A cysteine in the N-terminal strand of the PKHD-type hydroxylase CYB_2270, from Synechococcus sp., offers a binder both a backbone to pair with and a side chain to lean on. Beside this strand, helices present a mixture of nonpolar and polar residues. The binder examined here is a 68-residue miniprotein that spans both surfaces.

Target sequence: MILCIGDVLSLAELQQILSLIADAEFVDGALTAGWNARLVKNNRQMPKGSLQQRKIEEIILAALERNLLFQMAARPKLIHSILISCYEAGMSYGTHTDDALMLDRHQLMRTDISFTLFLSAPEDYDGGELKIESSEGEQAYKLPAGALILYPASTLHRVEPVTRGIRYAAVSWVQSLIRDPQEREILFDLQTVRQQMFQESGKTRHFDLISKVYANLLRKWAEL

Starting binder sequence: MSYRLEQDDDGNYEVYDEDGNLVIKAERAEDDDDDDSDIAYLSFYERDGKTVYFLVDRSGTLQVAIRL

A model of the two together, with the target as the first chain:
Amino acid sequence: MILCIGDVLSLAELQQILSLIADAEFVDGALTAGWNARLVKNNRQMPKGSLQQRKIEEIILAALERNLLFQMAARPKLIHSILISCYEAGMSYGTHTDDALMLDRHQLMRTDISFTLFLSAPEDYDGGELKIESSEGEQAYKLPAGALILYPASTLHRVEPVTRGIRYAAVSWVQSLIRDPQEREILFDLQTVRQQMFQESGKTRHFDLISKVYANLLRKWAEL
Amino acid sequence: MSYRLEQDDDGNYEVYDEDGNLVIKAERAEDDDDDDSDIAYLSFYERDGKTVYFLVDRSGTLQVAIRL
């Protein structure tokens, strides 16, 4: 499932993050890439653990925690440290898949979901589309600032060359309680239908049966 | 993602698109004393072959997503 979530950041949070970015140092992004991704990674990123990175991370994690659509779609167990990326004119990230396992703060995690939170307004730069390969072909995404796209980390994807301006984005990975992307989609749909049944008719026999199905699938599939 | 949430005098949710068109009109949750859910209202509609989700949390904040 690929989901675009609008207004994950408030205007105030976005302005605060952009102010922190303006005061921050960025270093070569290839320093954090594995050997194969490094062949195609040409960007910059904020140093992990810098004062600005930690403040931005705190804002973003709070925003994700309160976003119920993100919580329903991702069902997060662990969220990787937030990478703040920068693409200036001539920078790009060639086609790759993310590492299946990542060591983050001395803890090994599985990457089930990748997300990109856009921080630059789309009119402030040219190019820089996130392109994702699917069974239906290739799709390009360039969201408003404060909007997020999440997608299975198992996909091939790239960032098209930036030809004007500066693309800022926050990138991270989720280890989900639900490993299988199809099972996550089933639970998302069941939660949606269950909620609508309650809104229409309240606590009925049908609502109780769907609640049982949803809860039992969650017990069956969740990895704590 | 320029959707806007309003409530009428009866507490019913109204969601407008970027052009000011009403795209969702729904009754307020009939049992707002049910604290088992953080969701006050959830709906969706089809636009251009995609599903658009609208979620109102218990604080009254609108959240919007497009499923691709």

All structures are computed models, and all effects on binding are predicted by scoring them, not measured.

In the starting design, the binder's sixth strand and C terminus pair with the target strand, V64, I66 and L68 forming backbone hydrogen bonds with target G6, C4 and I2. Binder A65 fits against target L3 and I5, while binder R67 forms salt bridges with target E185 and D189. On the helical side, binder I39, L42 and F44 cover target T192, Q195 and Q196.

Trial 1 makes the substitution L68->M at the binder's C terminus and is predicted to stabilize the complex. Like leucine, methionine bonds to the backbone of target I2 and rests against I2, C4 and Y141. Elsewhere, binder D36 gains a salt bridge to target R194, and binder A65 reaches target L69. The flexible side chain may settle more easily, but the unchanged local contacts do not explain the gain. M68 enters the baseline.

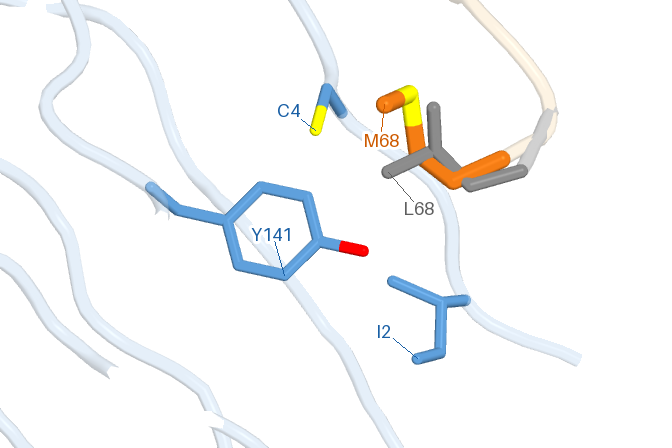
Binder L68->M beside target I2, C4 and Y141, with the old side chain in gray, the new one in orange and target residues in blue. Throughout, dashed lines are the polar contacts of just the one model drawn; only those that persist from model to model count as bonds in the text.

Trial 2 combines M1->F with Y41->L, and the modelled interface improves. In the baseline, binder M1 lies against only target I5, whereas phenylalanine spreads over C4, I5, G6, P144 and A147. In the binder's fourth strand, L41 gives up most of tyrosine's contact with target Q199, while neighbouring L42 gains target M72. The D36 salt bridge disappears. Broader nonpolar packing may account for the result, though neither substitution can be credited alone. Both are carried forward.

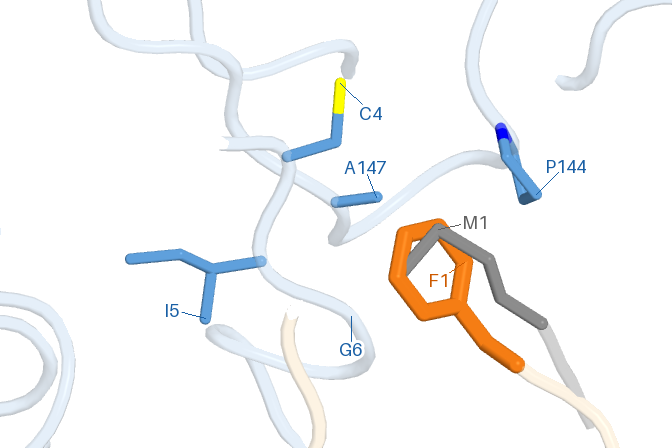
Binder M1->F with target C4, I5, G6, P144 and A147.

Trial 3, S37->L with M68->V, leaves the score essentially level. Binder loop residue 37 trades a glancing contact with target Q195 for packing against M72. The shorter valine loses target C4 but preserves the backbone bond to I2. These changes may cancel, or each may matter little, and the baseline stands.

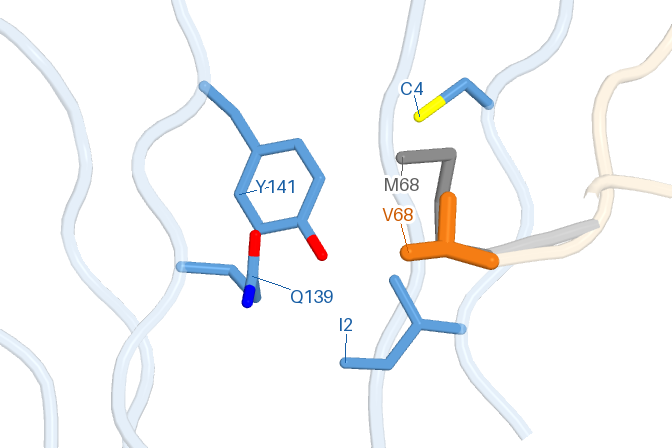
Binder M68->V with target I2, C4, Q139 and Y141.

Trial 4 applies S37->L alone and is predicted to be harmless, though without benefit. This time the leucine lies against target Q191, and binder D38 loses target L68. A different partner in each model suggests that the leucine finds no defined pocket. It is not retained.

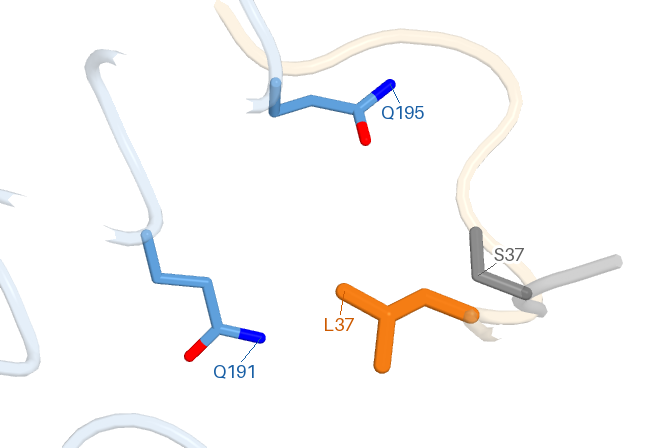
Binder S37->L near target Q191 and Q195.

In trial 5, V64->T and M68->I are predicted neither to stabilize nor to destabilize the complex. Threonine, branched like valine and similarly suited to a strand, maintains the backbone bond with target G6, and isoleucine reproduces methionine's contacts. Main-chain pairing presumably accommodates such conservative exchanges. Neither is adopted.

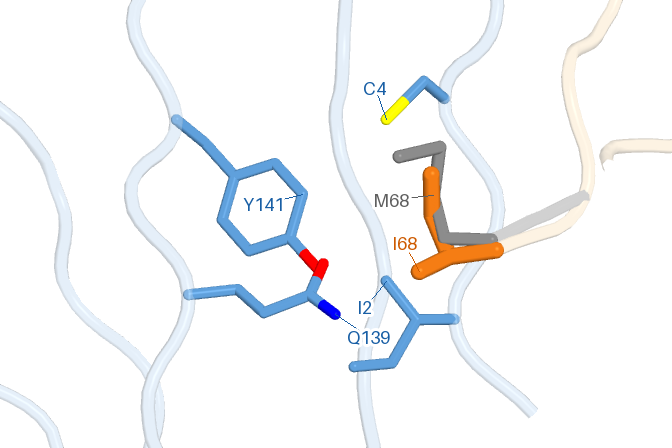
Binder M68->I with target I2, C4, Q139 and Y141.

Trial 6 introduces F1->W and is about equal to the baseline by the score. Tryptophan has no consistent contact with the target, abandoning the patch from C4 to G6 along with P144 and A147. Since this costs so little, packing at the binder's N terminus probably contributes less than its extent implies. F1 stays.

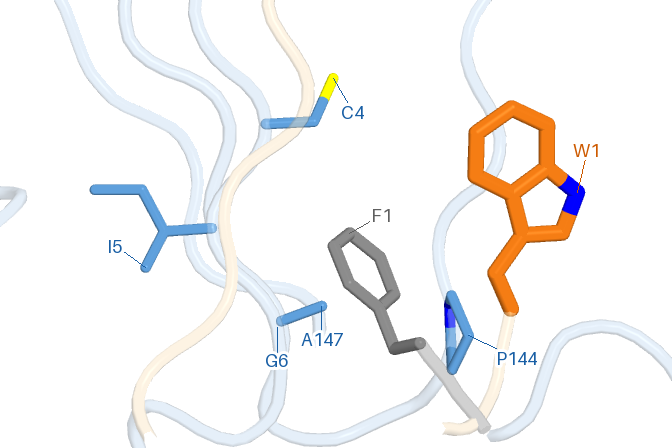
Binder F1->W with target C4, I5, G6, P144 and A147.

The substitution in trial 7, M68->R, is predicted to be neutral. Arginine relinquishes the backbone bond to target I2 and methionine's nonpolar contacts, instead hydrogen bonding to target Q139 and Y141. The new polar interactions plausibly offset the loss, but the baseline keeps methionine.

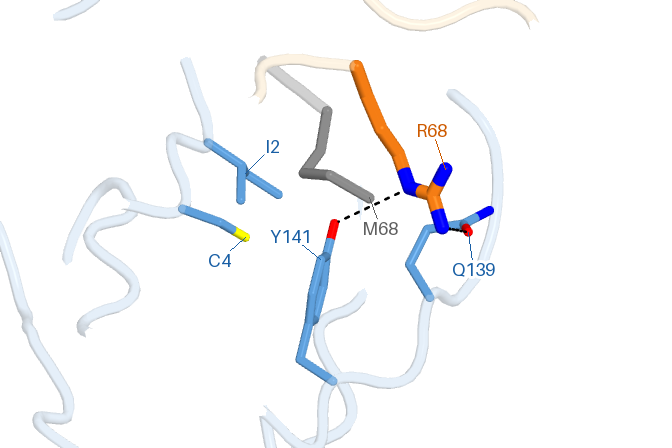
Binder M68->R among target I2, C4, Q139 and Y141.

Trial 8 pairs the loop substitutions D32->H and I39->A, and the modelled interface deteriorates slightly. Histidine only grazes target F198, against which aspartate had rested, and alanine retains little of isoleucine's contact with target Q195. Binder Q63 also loses its hydrogen bond to the backbone of target L69. The D32 contact vanishes without penalty in other trials, which casts suspicion on the smaller side chain at position 39 without isolating it. Both are discarded.

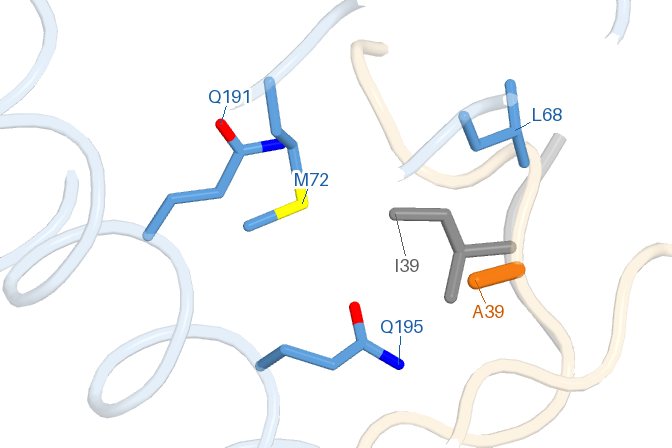
Binder I39->A with target L68, M72, Q191 and Q195.

Trial 9 makes Y53->M and A65->R, which together are predicted to destabilize the complex severely. In the baseline, Y53 of the binder's fifth strand meets target F188, and binder A65 nestles among target L3, I5 and L69. The variant cannot be placed reliably on the target, so its contacts are unknown. A long, charged arginine probably fits poorly in alanine's nonpolar niche, and removing the aromatic partner of F188 may also matter. The baseline is unchanged.

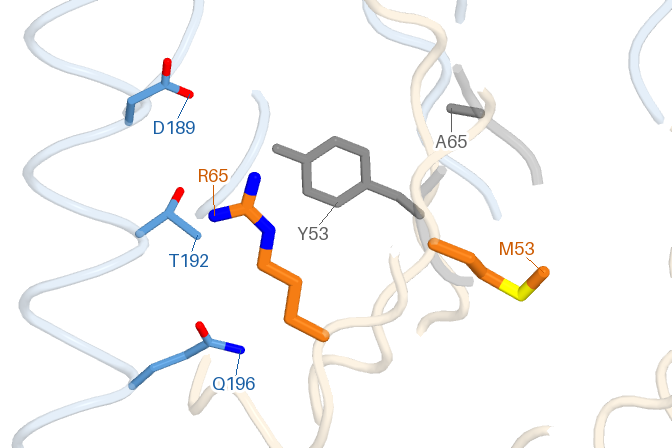
Binder A65->R and Y53->M, with the old binder laid onto the new pose, near target D189, T192 and Q196.

With R67->H in trial 10, the modelled interface neither improves nor deteriorates. Histidine still touches target M1 but replaces the salt bridges to E185 and D189 with a hydrogen bond to E185. A polar partner therefore appears sufficient for this acidic patch. Arginine remains in place.

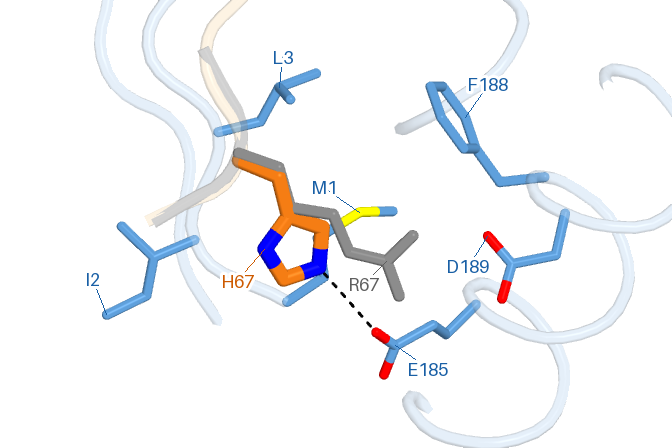
Binder R67->H with target M1, I2, L3, E185, F188 and D189.

Trial 11 places S43->L in the binder's fourth strand and is predicted to be harmless. Serine merely brushes target Q196, and leucine does no more with Q199. Binder L41 gains contact with Q199 as binder F44 loses Q196. Because side chains alternate along a strand, position 43 probably faces away from the surface its neighbours engage. The substitution is left out.

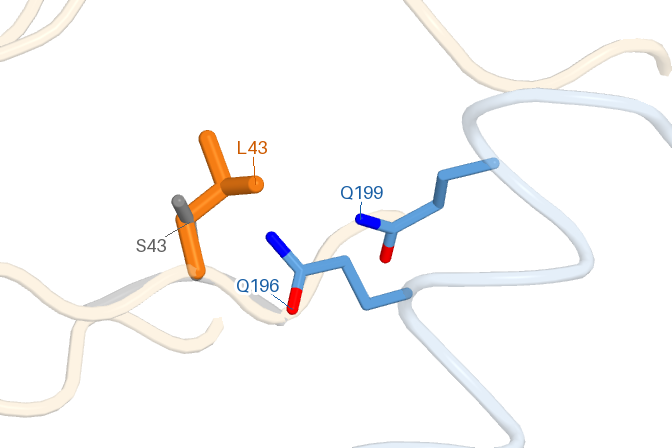
Binder S43->L near target Q196 and Q199.

Trial 12, I39->P, is slightly inferior by the score. Proline preserves the packing against target Q195 and adds a backbone hydrogen bond to it, but binder D38 leaves target L68 and binder Q63 loses its bond to target L69. The rigid ring may reshape the loop at the expense of nearby contacts. Isoleucine is kept.

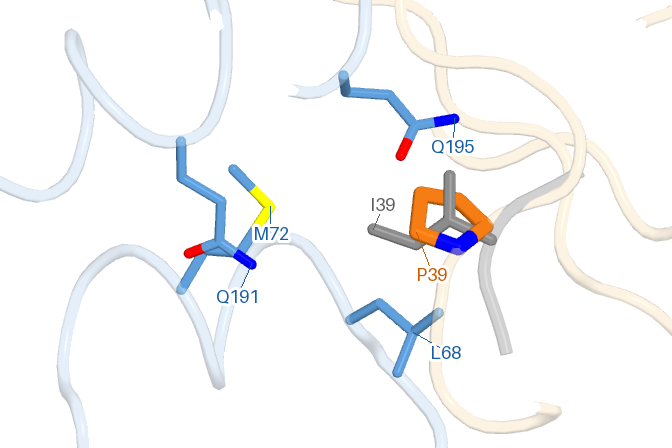
Binder I39->P with target L68, M72, Q191 and Q195.

Trial 13 joins S43->T to F44->Y and is predicted to be helpful. Threonine remains at the fringe of target Q196, and tyrosine covers target T192 and Q196 just as phenylalanine does. Binder F1 exchanges target P144 and A147 for a backbone hydrogen bond to D7, a shift also seen in neutral trials. The contacts thus offer no clear explanation, although threonine favors strands and a tyrosine hydroxyl may suit this polar helix face. The pair enters the baseline.

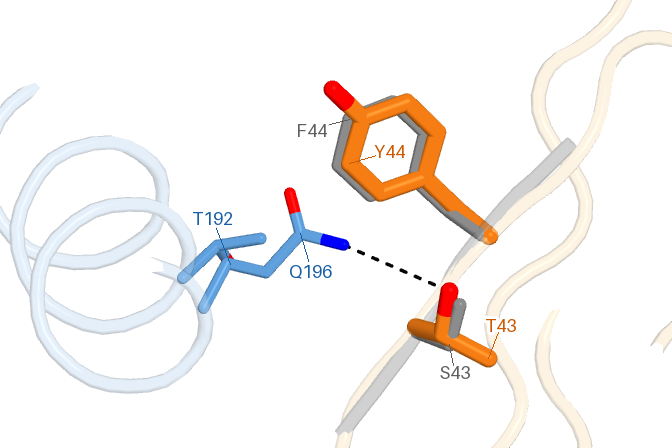
Binder F44->Y and S43->T beside target T192 and Q196.

Trial 14 combines D31->P with I39->P and is predicted to be harmful. Binder position 31 makes no lasting target contact with either side chain. P39 again bonds to target Q195, and binder D38 again loses target L68, although that loss carries no evident penalty in trial 4. The prolines may restrict the loop unfavorably, but their shares cannot be separated. Neither is carried forward.

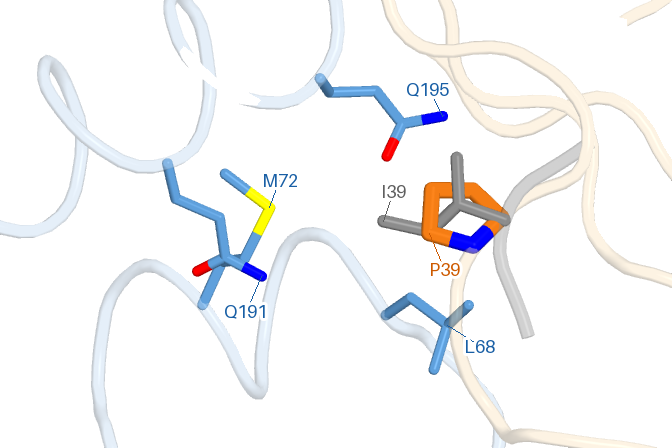
Binder I39->P alongside target L68, M72, Q191 and Q195.

The best design is that of trial 13, which carries M1->F, Y41->L, S43->T, F44->Y and L68->M. It is far superior to the starting design by the score, and its interface is predicted with confidence.

Final binder sequence: FSYRLEQDDDGNYEVYDEDGNLVIKAERAEDDDDDDSDIALLTYYERDGKTVYFLVDRSGTLQVAIRM

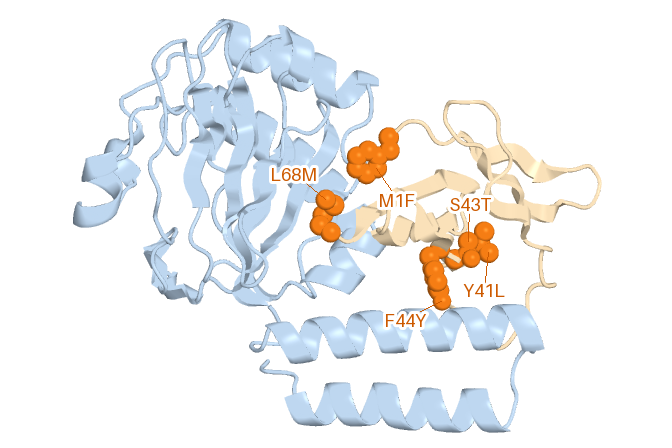
The whole final complex, with the target in pale blue, the binder in pale orange and side chains that differ from the start as orange spheres.

The predictions favor a binder whose residues 64 to 68 pair with the target's N-terminal strand, with a small alanine at 65 facing target L3 and I5. Around this core, binder Y53 supplies an aromatic partner for target F188. Binder L55 covers target L68 and L69, binder Q63 bonds to the adjoining target backbone, and binder L42 spans target M72, T192 and Q195, though these three binder positions are never varied. In the fourth strand, the preferred combination adds leucine at 41, threonine at 43 and tyrosine at 44. The chain ends are more permissive: phenylalanine or tryptophan serves at 1, arginine or histidine at 67, and methionine outperforms leucine at 68, where several other side chains do about as well. The models argue against placing a bulky charge at 65 together with removing the ring at 53 and, less strongly, against loop variants that replace I39 with alanine or proline.